Changing a minibinder against a helix-turn-helix protein from Cyanophyceae

Target, a Cyanophyceae helix-turn-helix protein or one domain of it: MKFVQVKRVVEKIKDFPELGERIRQARERDGRPLTIICKECGVSRSYWYQLENENLLAPATEGIIRKIENFLGVDLGVNFND

Starting minibinder, 85 residues: SERERIDEKLMQLFFKLVLNMTEEEFKKASKEVREVVNLVLKEFGLKSLEELKKKLYDNEFFEKAFEVIMPKDEKAMEKYVKILQ

The two are predicted to dock like this:
């Protein structure tokens, strides 16, 4: 018997309390100028401050979070295992 | 540099203050906080705190605000850090 497999992509949005503060602390510990950090993470400074202050108008993508983690060398505790 | 670090701290505090403050809280804010916010509103021809909040999401505006409204001397910068903390 033949069949066709069909894939459904489902977006998952999860709240991470205090993530903005963790990002701020990681940035301050790193100590490089914010202009450099933002350039390497592919975001604007305005977006970065929105992120730190938890005032984003739309959910942050996982990709942006992973770029931040990789560049700053930190684990921000963002996972979707639940 | 030390100047750059202080500039970043001041802008972080300003951004945090503006985005988290309601109009009601603004009306009740200290003289110093009201003067700083009103200076920014006047500099950019904005009519309200809510208009400023929306503009800060625009990176082009944010970058102009960072360059233009930051105090030019270290003494003024230290004063603003105290006010916004």
């Amino acid at each position: 018997m033949k069949f066709v497999q069909v894939k459904r992509v489902v977006e998952k949005i999860k709240d991470f309390p205090e993530l903005g503060e963790r990002i701020r602390q990681a940035r301050e510990r790193d100590g490089r100028p914010l202009t450099i950090i933002c350039k390497e993470c592919g975001v604007s400074r305005s977006y970065w401050y929105q992120l730190e202050n938890e005032n984003l108008l739309a959910p942050a993508t996982e990709g942006i979070i992973r770029k931040i983690e990789n560049f700053l060398g930190v684990d921000l505790g963002v996972n979707f295992n639940d | 540099s030390e100047r750059e670090r202080i500039d970043e701290k001041l802008m972080q505090l300003f951004f945090k203050l503006v985005l988290n403050m309601t109009e009601e809280e603004f009306k009740k804010a200290s003289k110093e906080v009201r003067e700083v916010v009103n200076l920014v509103l006047k500099e950019f021809g904005l009519k309200s705190l809510e208009e400023l909040k929306k503009k800060l999401y625009d990176n082009e505006f944010f970058e102009k605000a960072f360059e233009v409204i930051m105090p030019k001397d270290e003494k003024a910068m230290e004063k603003y850090v105290k006010i916004l903390q």

The site centres on target Arg45, Ser46, Tyr49, Gln50 and Asn53, helical residues flanked by loops. From binder helix 1, Glu8 reaches target Pro33 and Leu34, while Met11, Gln12 and Phe15 meet target Tyr49. Binder helices 4 and 5 contribute Leu56, Tyr57, Asn59, Phe62 and Glu63.

Every structure and binding effect here is computed, not measured. Each mutant is compared with the reference, the best design up to that point.

Would p.Phe66Met hurt the binder's grip on the target?

Prediction: No, it would improve it. Neither phenylalanine nor methionine at this helix 5 position keeps a steady contact with the target, so the contacts do not explain the gain. The flexible methionine may fit better within the binder itself. This mutant becomes the reference.

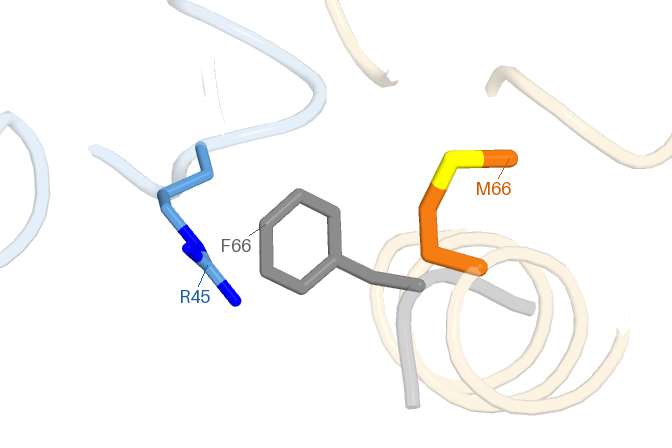
The p.Phe66Met change near target Arg45, with the old side chain in gray, the new one in orange and target residues in blue. Only one of the repeated predictions is pictured each time, with dashes for its possible hydrogen bonds; a bond that most other predictions lack is treated as absent in the text.

Is p.Tyr57Phe beneficial, detrimental or neutral?

Prediction: Strongly detrimental. Binder Tyr57, in helix 4, lies against target Gln50, Asn55 and Leu57 and hydrogen-bonds to the Asn55 backbone. With phenylalanine, the binder cannot be placed reliably on the target. Only the hydroxyl is removed, which suggests that its bond to this loop matters.

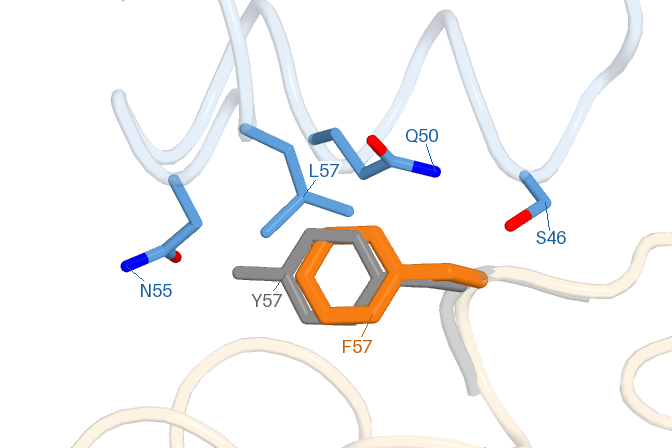
The p.Tyr57Phe change with target Ser46, Gln50, Asn55 and Leu57.

Would swapping the reference for the p.Leu19Met mutant improve the design?

Prediction: Yes, an improvement. Both side chains rest against target Asn55 from helix 1, so no new partner accounts for the result. The longer, unbranched methionine may adapt better to the edge of the site. The change joins Met66 in the reference.

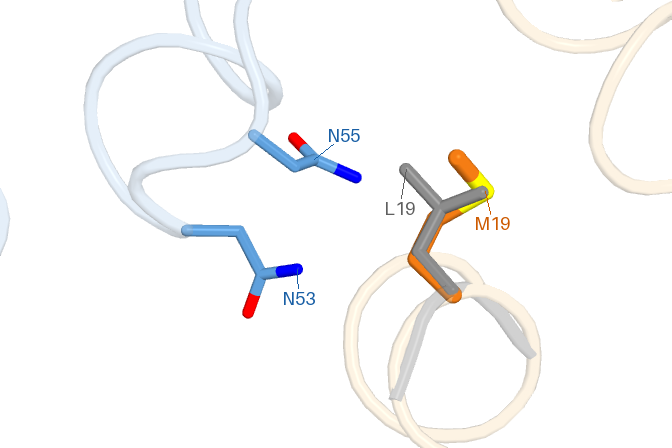
The p.Leu19Met change with target Asn53 and Asn55.

Would p.Glu63Val loosen the binder's hold?

Prediction: Yes, it would weaken binding greatly. Glu63, in binder helix 5, forms a salt bridge with target Arg45. Valine offers the arginine neither a charge nor a hydrogen-bonding side chain, and no convincing complex emerges. The lost pairing is the likely cause.

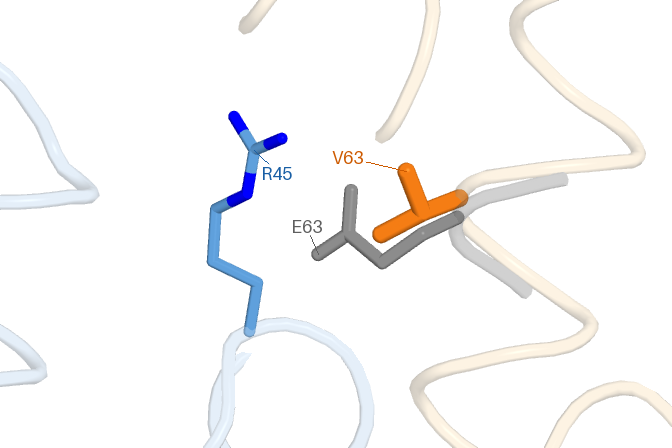
The p.Glu63Val mutant overlaid on the reference pose, with target Arg45.

Which label suits p.Asn59Gln: beneficial, detrimental or neutral?

Prediction: Detrimental, by a wide margin. Binder Asn59, in helix 5, sits against target Ser44 and Ser46 and hydrogen-bonds to the Ser46 backbone. Glutamine keeps these contacts and adds a bond to the target Arg45 backbone, so the contacts alone do not explain the loss. Its extra length may strain a close fit.

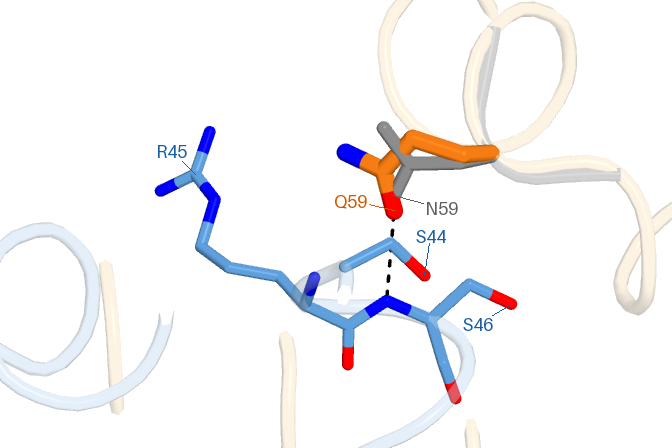
The p.Asn59Gln change with target Ser44, Arg45 and Ser46.

Would the p.Phe15Asn mutant be a step up from the reference?

Prediction: No, a setback. In the reference, Phe15 of helix 1 spans target Tyr49, Gln50 and Asn53. Asparagine keeps Tyr49, loses Gln50 and hydrogen-bonds to Asn53, as binder Gln12 now also does. These new bonds apparently cannot replace the ring's broad surface.

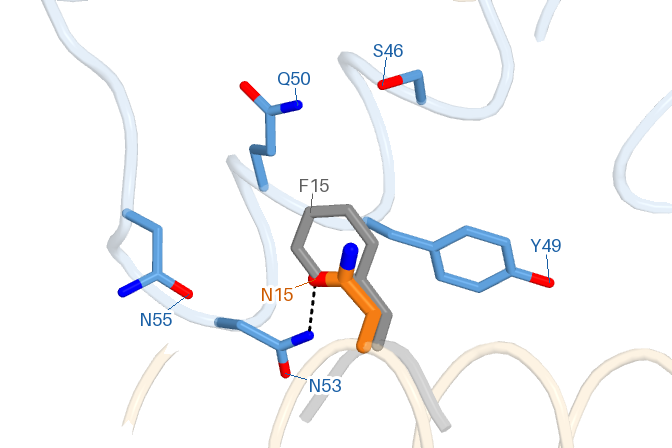
The p.Phe15Asn change with target Ser46, Tyr49, Gln50, Asn53 and Asn55.

Would p.Phe15Leu hurt the binder's grip?

Prediction: Yes, binding would weaken. Leucine still meets target Tyr49 and Gln50 but, unlike phenylalanine, does not reach Asn53. Together with the asparagine mutant, this suggests that size and aromatic shape count here, beyond hydrophobicity alone.

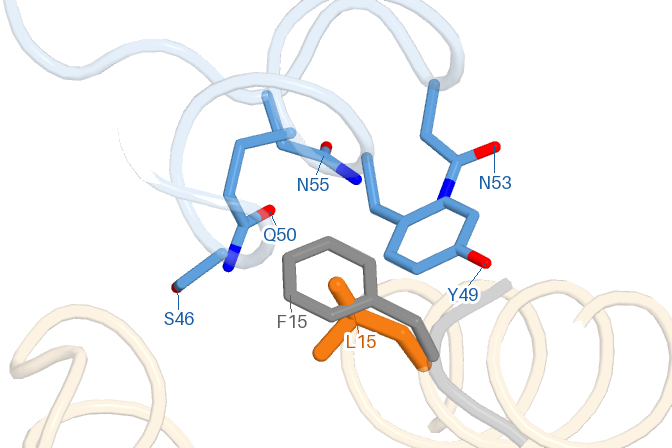
The p.Phe15Leu change with target Ser46, Tyr49, Gln50, Asn53 and Asn55.

Should p.Glu8His be called beneficial, detrimental or neutral?

Prediction: Severely detrimental. Binder Glu8 lies along target Pro33 and Leu34 and hydrogen-bonds to the Leu34 backbone, while its own backbone bonds to target Tyr49. Histidine leaves the binder's placement uncertain. A bulky, mostly neutral ring is probably a poor substitute for a carboxylate facing a backbone NH group.

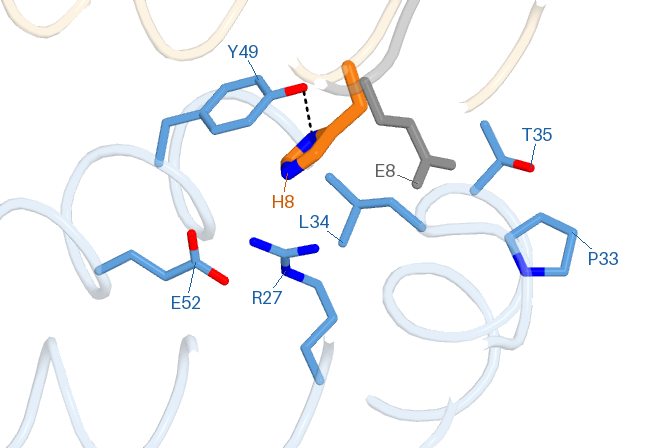
The p.Glu8His change with target Arg27, Pro33, Leu34, Thr35, Tyr49 and Glu52.

Would replacing the reference with the p.Tyr57Lys mutant help?

Prediction: No, it would set the design back. Like tyrosine, lysine touches target Gln50 and Leu57 and bonds to the Asn55 backbone. It also leans on Asn55 and bonds to Gln50 through its own backbone. No lost contact explains the result, though a flexible chain may cost more to hold in place than a ring.

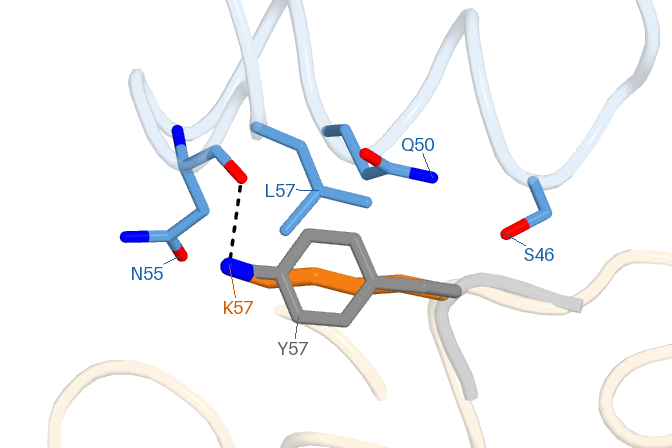
The p.Tyr57Lys change with target Ser46, Gln50, Asn55 and Leu57.

Would p.Glu8Asp weaken the binder's hold on the target?

Prediction: No, it would strengthen it. Aspartate gives up glutamate's contact with target Pro33 but still touches Leu34 and keeps the hydrogen bonds to the Leu34 backbone and Tyr49. The shorter side chain may present the same carboxylate with less freedom to move. The reference now carries Asp8, Met19 and Met66.

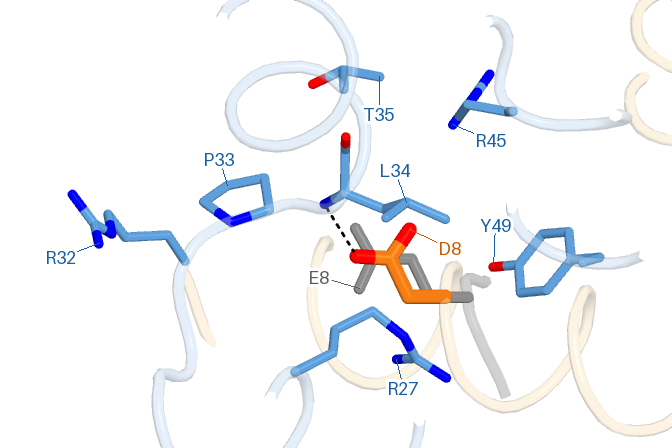
The p.Glu8Asp change with target Arg27, Arg32, Pro33, Leu34, Thr35, Arg45 and Tyr49.

Does p.Asp8Ala count as beneficial, detrimental or neutral?

Prediction: Highly detrimental. Alanine's methyl group cannot make aspartate's hydrogen bond to the target Leu34 backbone, and no dependable bound arrangement is found. Alanine generally suits helices, so the missing carboxylate is a likelier cause than damage to helix 1.

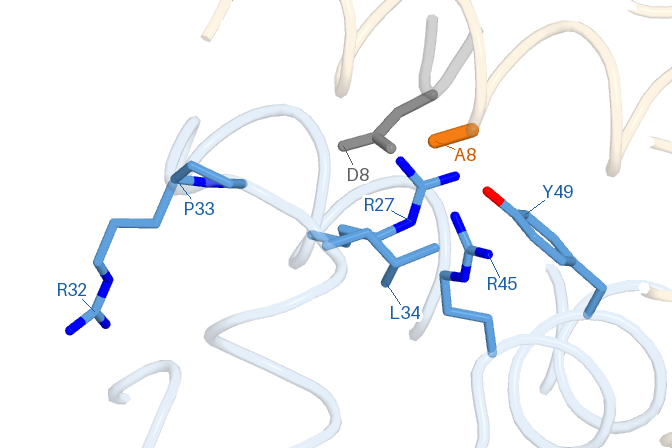
The p.Asp8Ala change with target Arg27, Arg32, Pro33, Leu34, Arg45 and Tyr49.

Would trading the reference for the p.Glu63Asn mutant improve the design?

Prediction: No, a setback. The salt bridge to target Arg45 becomes a hydrogen bond. Binder Phe62 also loses contact with that arginine, although binder Asn59 gains a bond to its backbone. The loss is milder than with valine, suggesting that a neutral polar group partly stands in for the charge.

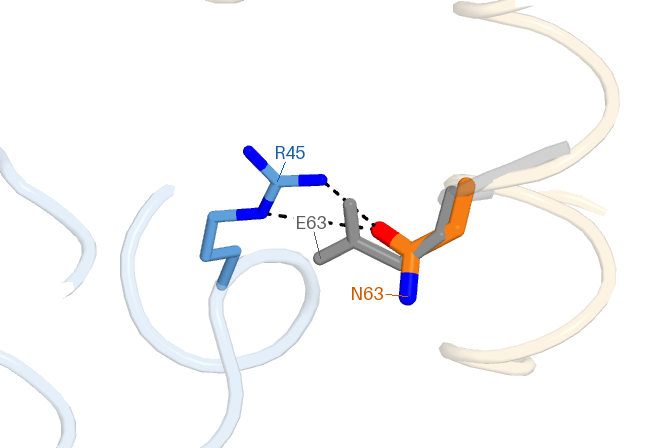
The p.Glu63Asn change with target Arg45.

Would p.Lys16Ile cost the binder some of its grip?

Prediction: Yes, it would weaken binding. Either residue at this helix 1 position only grazes target Asn53. Elsewhere, binder Asp8 gains a salt bridge with target Arg45, and binder Asn59 a bond to that arginine's backbone, so the contacts leave the decline unexplained. Lysine may suit a helix surface better than the hydrophobic, beta-branched isoleucine.

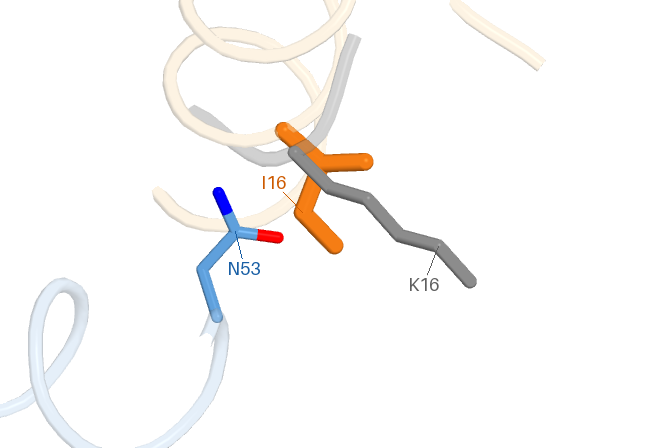
The p.Lys16Ile change with target Asn53.

With Asp8 now in the reference, is p.Tyr57Lys beneficial, detrimental or neutral?

Prediction: Detrimental. Binder Tyr57 here bonds to both the backbone and the side chain of target Asn55 and touches Gln50 and Leu57. Lysine preserves all this, again adding packing against Asn55 and a bond from its backbone to Gln50. The repeated loss hints at a benefit of ring shape or rigidity that the contacts do not capture.

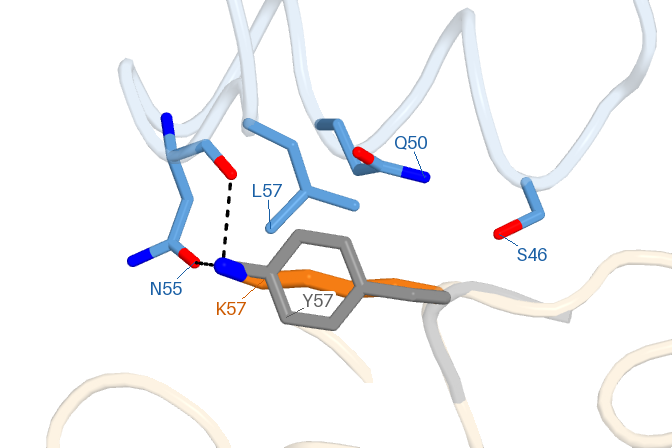
The p.Tyr57Lys change beside target Ser46, Gln50, Asn55 and Leu57.

Would the p.Asn59His mutant improve on the reference?

Prediction: No, a large setback. Histidine keeps asparagine's contact with target Ser44 but loses Ser46, including the backbone hydrogen bond. Binder Tyr57 also loses its bond to the target Asn55 side chain, while binder Met19 picks up contact with that residue. As with glutamine, a larger side chain seems to fit poorly.

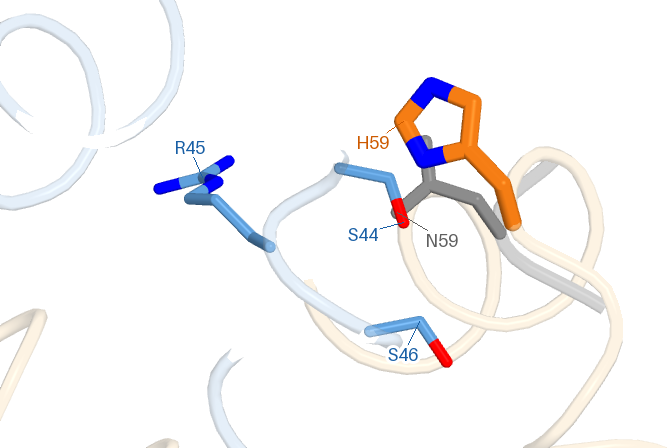
The p.Asn59His change with target Ser44, Arg45 and Ser46.

Would p.Asp8Ile hurt the binder's hold on the target?

Prediction: Yes, binding would weaken sharply. Isoleucine cannot reproduce aspartate's bond to the target Leu34 backbone, and the mutant has no well-defined position on the target. Along with histidine and alanine, it suggests that this loop calls for a carboxylate, despite its nonpolar proline and leucine.

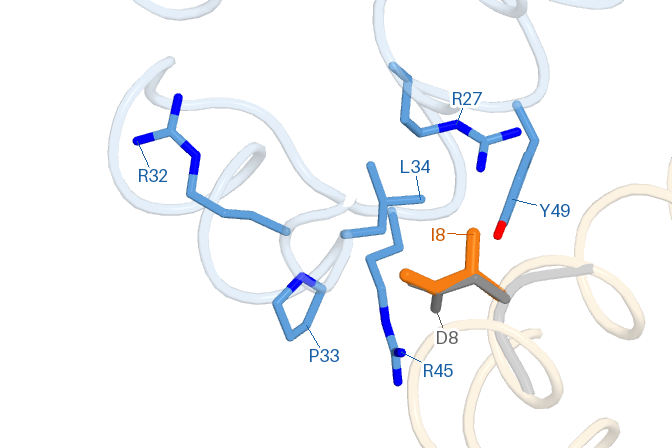
The p.Asp8Ile mutant overlaid on the reference pose, with target Arg27, Arg32, Pro33, Leu34, Arg45 and Tyr49.

The best design overall carries p.Glu8Asp, p.Leu19Met and p.Phe66Met. It is predicted to be far better than the start, and its interface is modelled with confidence.

Final sequence: SERERIDDKLMQLFFKLVMNMTEEEFKKASKEVREVVNLVLKEFGLKSLEELKKKLYDNEFFEKAMEVIMPKDEKAMEKYVKILQ

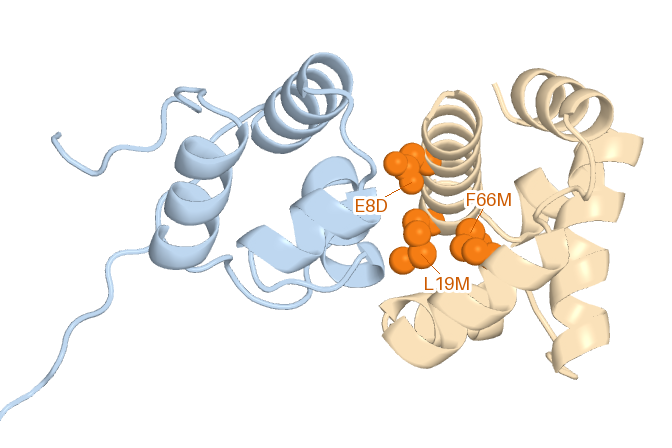
The whole final complex, with the target in pale blue, the binder in pale orange and the side chains from p.Glu8Asp, p.Leu19Met and p.Phe66Met as orange spheres.

For this target, the predictions favor closely fitted polar contacts around a packed centre. Binder Met11, Gln12, Phe15 and Phe62 cover target Tyr49, and at position 15, the only one of these varied, phenylalanine does better than leucine or asparagine. Position 8 needs an acid, preferably aspartate, for the target Leu34 backbone. Position 57 does best with tyrosine, whose hydroxyl reaches target Asn55, position 59 with a compact asparagine for the target Ser46 backbone, and position 63 with glutamate opposite target Arg45.

Away from that centre, the predictions favor methionine at binder positions 19 and 66, and lysine over isoleucine at 16, for less clear reasons. They argue against removing the charge at 8 or 63, enlarging 59, shrinking 15, or giving up the ring or hydroxyl at 57, even when a mutant gains other contacts in return.